# Design review: a nanobody against a Eubacterium YozE protein

## The starting design and how it sat

The starting design was a nanobody (VHH) directed at a YozE SAM-like domain-containing protein from Eubacterium.

Target sequence: MGEKVLFKEWLCARYSGDASYFGDLAKDVAEDKGFPDDGSADDFISYIESQGASEEALKVMSDAYALFMKGDN

Starting nanobody: QVQLQESGGGLVQPGGSLRLSCAASGFTLRDYSMSWVRQAPGEGREWVSYIRAGSGITYYADSVKGRFTIARDNVKNTLYLLMDSLKSDDTAVYYCARHKTNSIFYINKLEGNVWGQGTQVTVSS

Computed backbone of the complex, before any changes:
Amino acid sequence: MGEKVLFKEWLCARYSGDASYFGDLAKDVAEDKGFPDDGSADDFISYIESQGASEEALKVMSDAYALFMKGDN
Amino acid sequence: QVQLQESGGGLVQPGGSLRLSCAASGFTLRDYSMSWVRQAPGEGREWVSYIRAGSGITYYADSVKGRFTIARDNVKNTLYLLMDSLKSDDTAVYYCARHKTNSIFYINKLEGNVWGQGTQVTVSS
């Protein structure tokens, strides 16, 4: 029984300080106290959509989650 | 003392190009996330483009993606909006705005705390 790696933890560990779309996302996720600790891609997208995120920001979130699911099984 | 001043608007034909400028004074432009926002006659304000403090990563509304480019000149302390392939729907007063926060979660909420006076762009044949 292994410890589950959460998307938020993976994102922030990997991309904090990176000058990229994922770096912006990681910084914003880390600083948002209301950001869900765990969830599906739809949960995270719905959350930031409710906060006023642009379509481009929603795409950044979607791309990051897809990479998380692909690379760090 | 903190000010934003837009310029470069004008009358242009459909398909034309225009460069807007936003001169910042009283603060260092690179330290703040910045947006271009537009308002057509009788409409609410519509976010157009955003550039992230520091990193300079850029974000665009779908309606302008591929046609508009936001750019920052840290030496001149000036923000630009390069507008290509202009359409009649682009007719509006264009404003630059300094954001209170850097979060991309709030781009569409227009959370600016310093705004310019705007520059008119008219696209007409």

All structures and binding outcomes here were computed, not measured. Numbering runs sequentially along each chain, without an antibody scheme.

The nanobody sat on an acidic, largely helical surface. In CDR2, R52, I57 and Y59 surrounded target D24. In CDR3, F105 rested against a patch including target L25, V29, F35 and I48, while the loop's backbone paired with target G52 and A53.

## CDR2 and CDR3 along the acidic helix and the glycine loop

Trial 1 made R52S, replacing an arginine that formed salt bridges with target D24 and D28. Predicted binding was about the same, and arginine stayed. The serine hydrogen-bonded to target D24, as did binder S55, which may have offset the lost bridges.

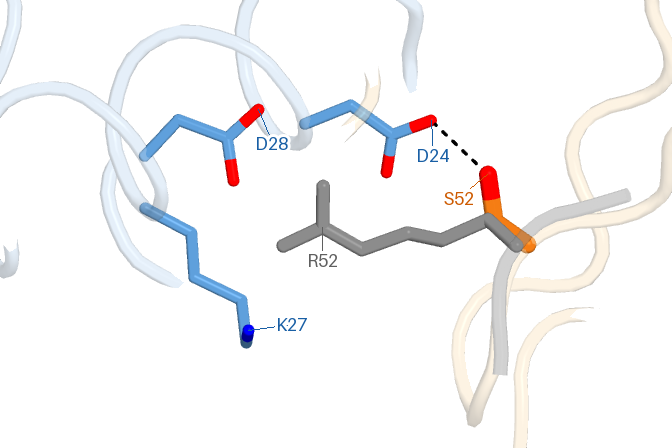
R52S, with the old side chain in gray, the new one in orange and target D24, K27 and D28 in blue. The close-ups each come from a single predicted structure, whose polar contacts are dashed; a bond that most other predictions lack is treated as absent in the text.

Trial 2 applied K109N to a CDR3 lysine lying against target Q51. The modelled interface improved, and the change was carried forward. Asparagine only grazed target Q51 and G52, so the contacts do not explain the gain.

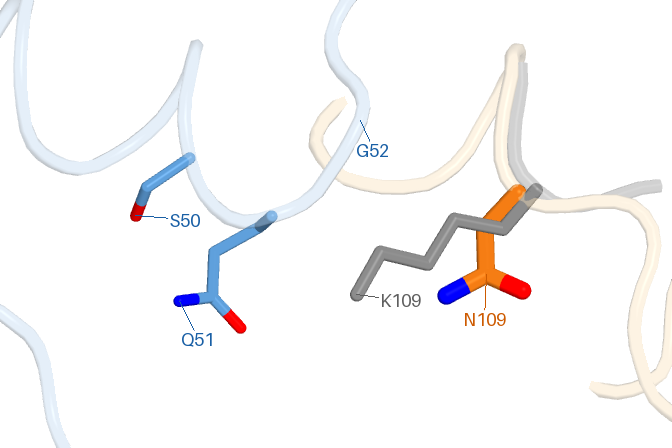
K109N beside target S50, Q51 and G52.

In trial 3, N108H replaced an asparagine that touched target G52 and shared a backbone hydrogen bond with it. The variant scored far below the best design so far. Histidine met target S54 and hydrogen-bonded to E56, but the backbone bond was gone, a loss that probably outweighed these additions.

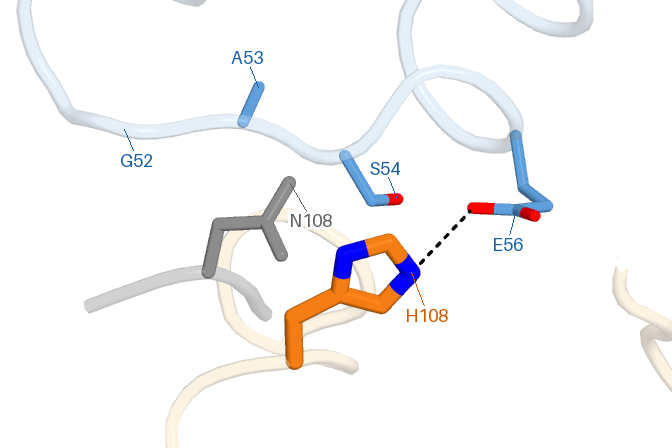
N108H with target G52, A53, S54 and E56.

Trial 4 tested R52Q at the arginine bridging target D24 and D28, close to the like charge of K27. The predicted effect was strongly negative. No reliable binding arrangement emerged, and since serine had been tolerated, loss of charge alone cannot account for this.

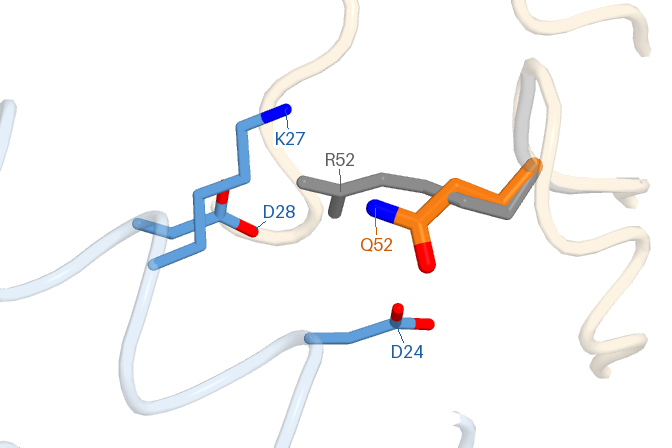
R52Q laid onto the earlier design's pose, near target D24, K27 and D28.

Trial 5, F105Y, added a hydroxyl to the ring nestled among target L25, D28, V29, D32, F35 and I48. The modelled interface deteriorated sharply. Tyrosine reached target Q51 but lost L25, V29, F35 and the backbone bond to G52, suggesting that this largely nonpolar pocket accommodates a hydroxyl poorly.

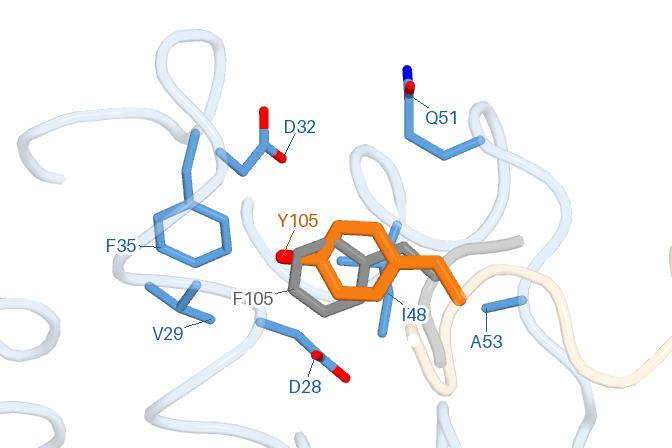
F105Y among target D28, V29, D32, F35, I48, Q51 and A53.

Trial 6 introduced N109L where asparagine lightly brushed target Q51 and G52. This variant was predicted to bind far worse. It could not be placed with confidence, so a preference for a polar residue here is only a tentative reading.

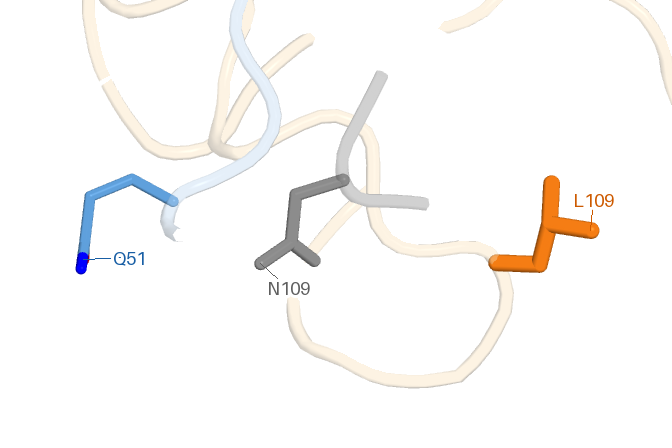
N109L superimposed on the earlier design's pose, beside target Q51.

In trial 7, Y59N removed a ring that lay against target Y21 and E56 and hydrogen-bonded to D24. The change was predicted to be severely damaging. The complex became uncertain, perhaps because a small amide could not supply the ring's broad packing surface.

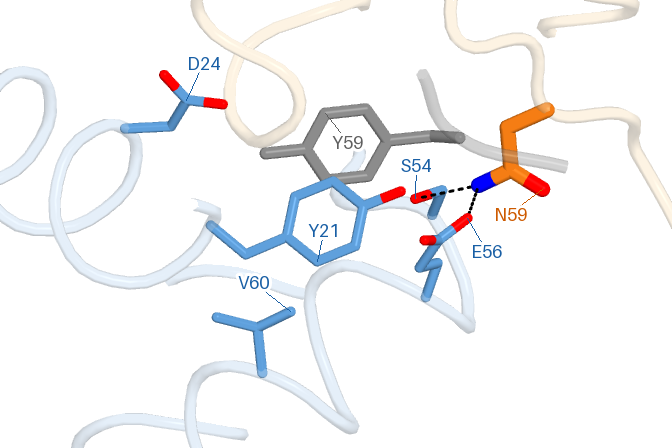
Y59N with target Y21, D24, S54, E56 and V60.

Trial 8 made S103Y at a CDR3 serine resting on target D28. It scored far below the best design so far. The nanobody had no dependable placement; a bulky ring may be hard to fit so close to the helix.

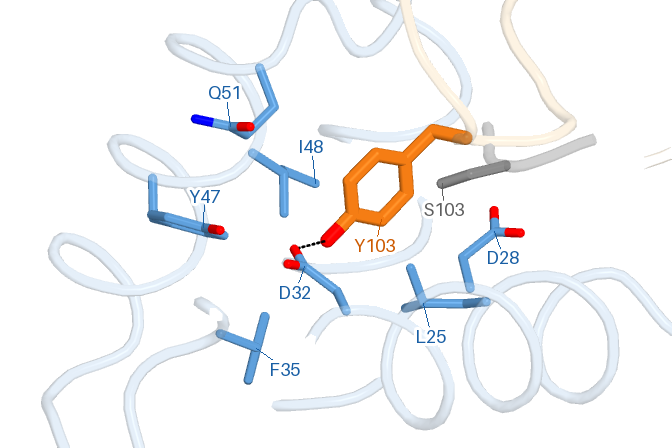
S103Y with target residues including L25, D28, D32 and F35.

## The edge of CDR2 and the flanks of the pocket

Trial 9 applied I57H to an isoleucine touching target A19, S20, Y21 and D24. The predicted effect was positive, and I57H joined K109N. Histidine kept the packing against target S20, Y21 and D24 and added hydrogen bonds to D24 and the A19 backbone. Its ring nitrogens probably suited this polar edge better than a hydrocarbon did.

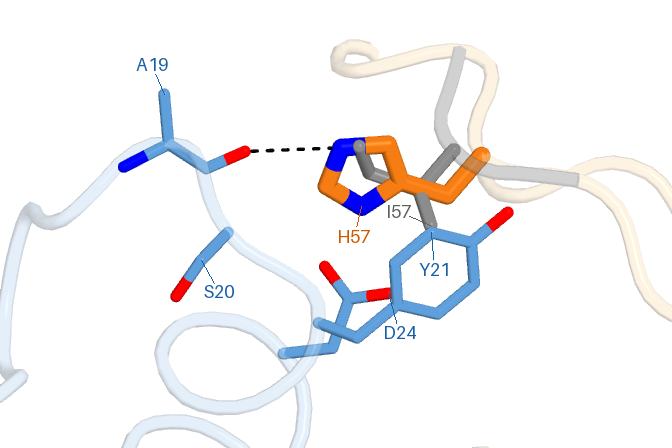
I57H beside target A19, S20, Y21 and D24.

Trial 10, S103L, replaced the serine next to target D28. The modelled interface deteriorated greatly. Leucine spread across target D28, E31 and D32, where it may have shielded carboxylates from water without offering them hydrogen bonds.

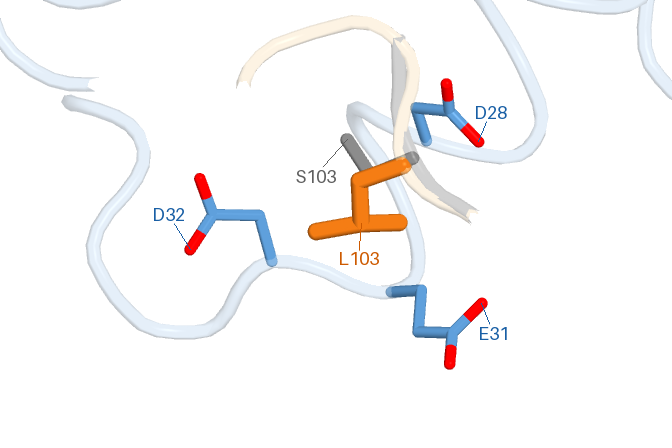
S103L against target D28, E31 and D32.

In trial 11, Y106N shortened a side chain that leaned on target Q51 and hydrogen-bonded to both Q51 and D32. The variant was predicted to bind worse. Asparagine made only glancing contact with target Q51, G52 and A53, and was apparently too short to preserve those bonds.

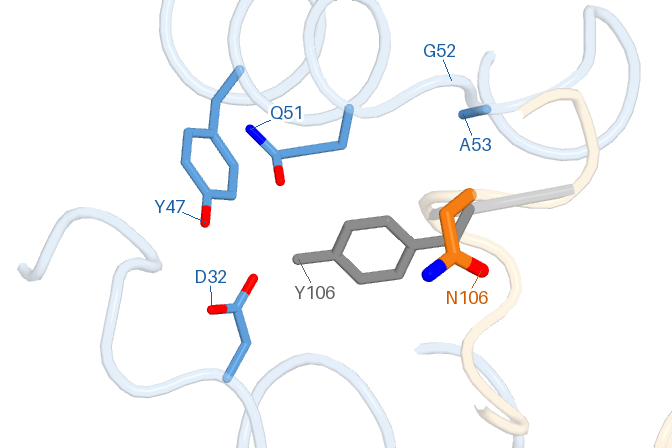
Y106N with target D32, Y47, Q51, G52 and A53.

Trial 12 tested N108K at the asparagine that touched target G52 and hydrogen-bonded to its backbone. The change was predicted to be advantageous and was kept alongside I57H/K109N. Lysine lay against target S54 while retaining the backbone pairing with G52 that histidine had lost. That combination may explain the gain, possibly helped by a positive charge near an acidic surface, although the lysine formed no salt bridge.

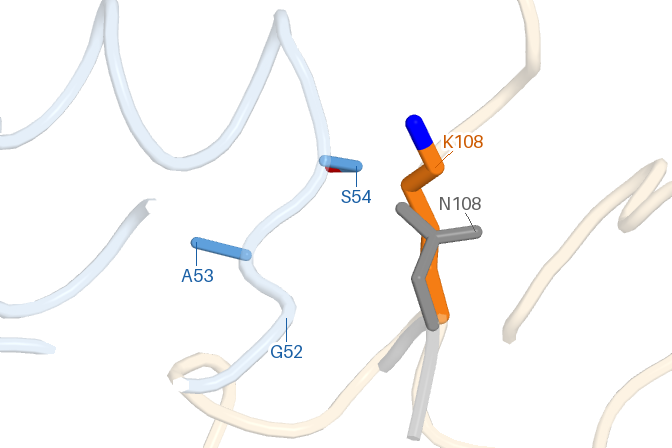
N108K beside target G52, A53 and S54.

## Binder positions 59 and 103 against the helices

Trial 13 made Y59D, at a tyrosine now contacting target Y21, E56 and A57 and still bonded to D24. It scored below the best design so far. Aspartate hydrogen-bonded to target Y21 and S54, but the ring's packing vanished, and binder H57 and T58 lost bonds to target A19 and Y21, respectively. The ring may therefore also help seat its neighbours.

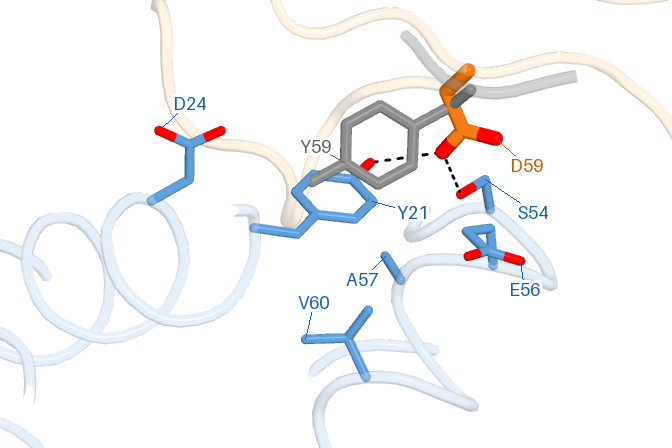
Y59D among target Y21, D24, S54, E56, A57 and V60.

Trial 14, Y59I, exchanged the same tyrosine for a branched aliphatic residue. Predicted binding was far worse. Isoleucine touched only target E56, suggesting that hydrophobicity could not substitute for a flat ring's shape and reach.

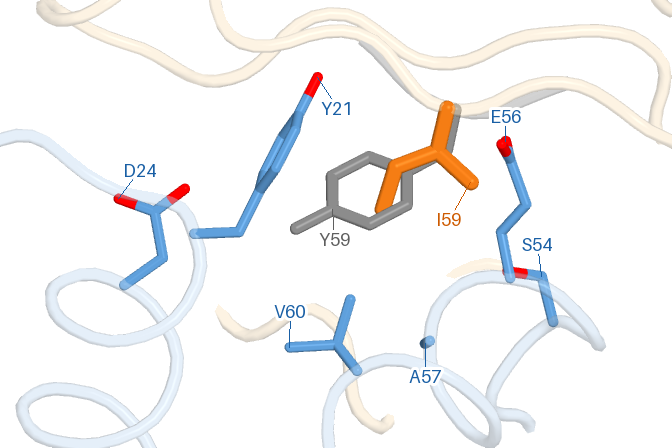
Y59I with target Y21, D24, S54, E56, A57 and V60.

In trial 15, S103H replaced the serine against target D28. The predicted effect was negative. Histidine kept that contact and also touched and hydrogen-bonded to target E31, so the contacts give no clear cause, though added bulk is a candidate.

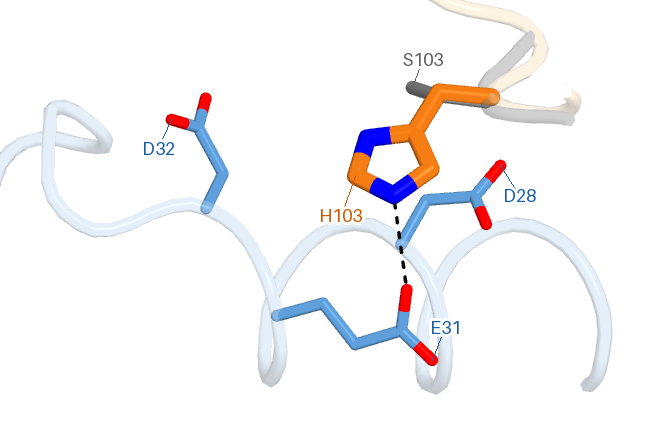
S103H near target D28, E31 and D32.

Trial 16, Y59F, removed the hydroxyl through which tyrosine bonded to target D24. The change was predicted to be tolerated, with no clear difference, and tyrosine was retained. Phenylalanine preserved the contacts with target Y21, E56 and A57, implying that the ring mattered more than the hydrogen bond.

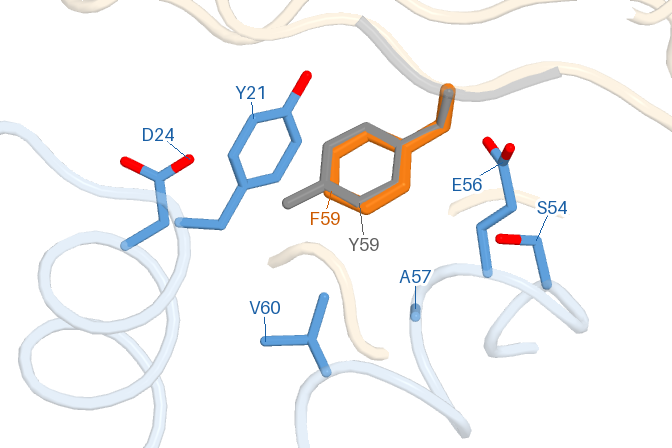
Y59F beside target Y21, D24, S54, E56, A57 and V60.

Trial 17 applied S103R to the serine resting on target D28. The modelled interface deteriorated. Arginine contacted target D28, E31 and D32, with a hydrogen bond to the E31 backbone and a salt bridge to D32. Polar bonds may have partly repaid a cost of size, since arginine and histidine did less harm here than leucine or tyrosine.

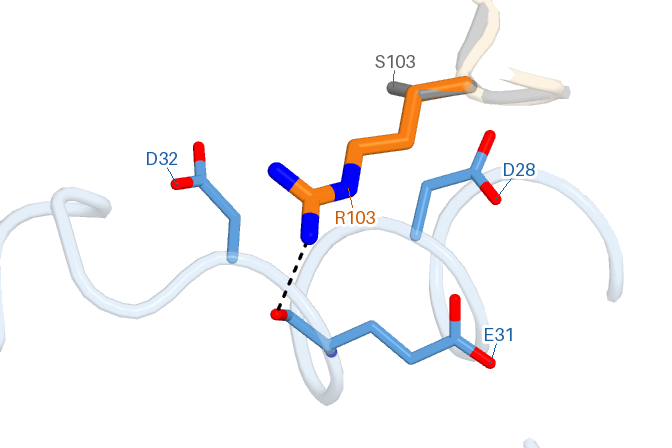
S103R with target D28, E31 and D32.

## The whole interface

The best design overall was I57H/N108K/K109N, from trial 12. It scored far above the start, and its interface was predicted with confidence.

Final nanobody: QVQLQESGGGLVQPGGSLRLSCAASGFTLRDYSMSWVRQAPGEGREWVSYIRAGSGHTYYADSVKGRFTIARDNVKNTLYLLMDSLKSDDTAVYYCARHKTNSIFYIKNLEGNVWGQGTQVTVSS

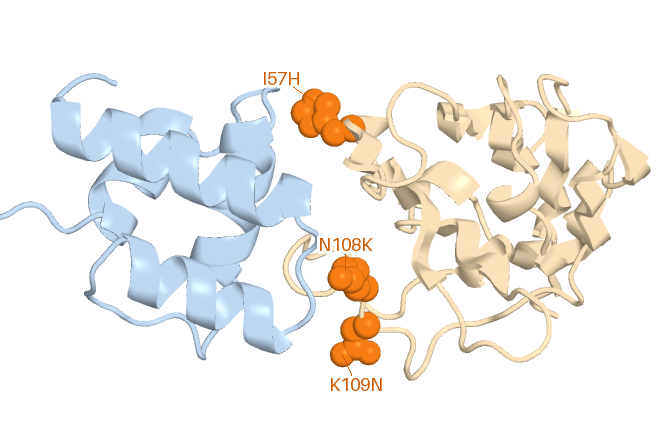
The final complex, with the target in pale blue, the binder in pale orange and the I57H/N108K/K109N side chains as orange spheres.

The predictions favored a binder anchored by aromatic rings: phenylalanine at 105, in the pocket of target L25, V29, F35 and I48, and tyrosine or phenylalanine at 59, across target Y21, E56 and A57. Around these, they preferred a hydrogen-bonding histidine at 57, a tyrosine at 106 reaching target Q51, lysine at 108 with its backbone paired to target G52, and asparagine at 109. Either arginine or serine served at 52, facing target D24.

They disfavored enlarging binder S103, even to gain a salt bridge, as well as adding a hydroxyl at 105 or removing the ring at 59 or 106. Glutamine at 52, histidine at 108 and leucine at 109 were each predicted to weaken binding greatly.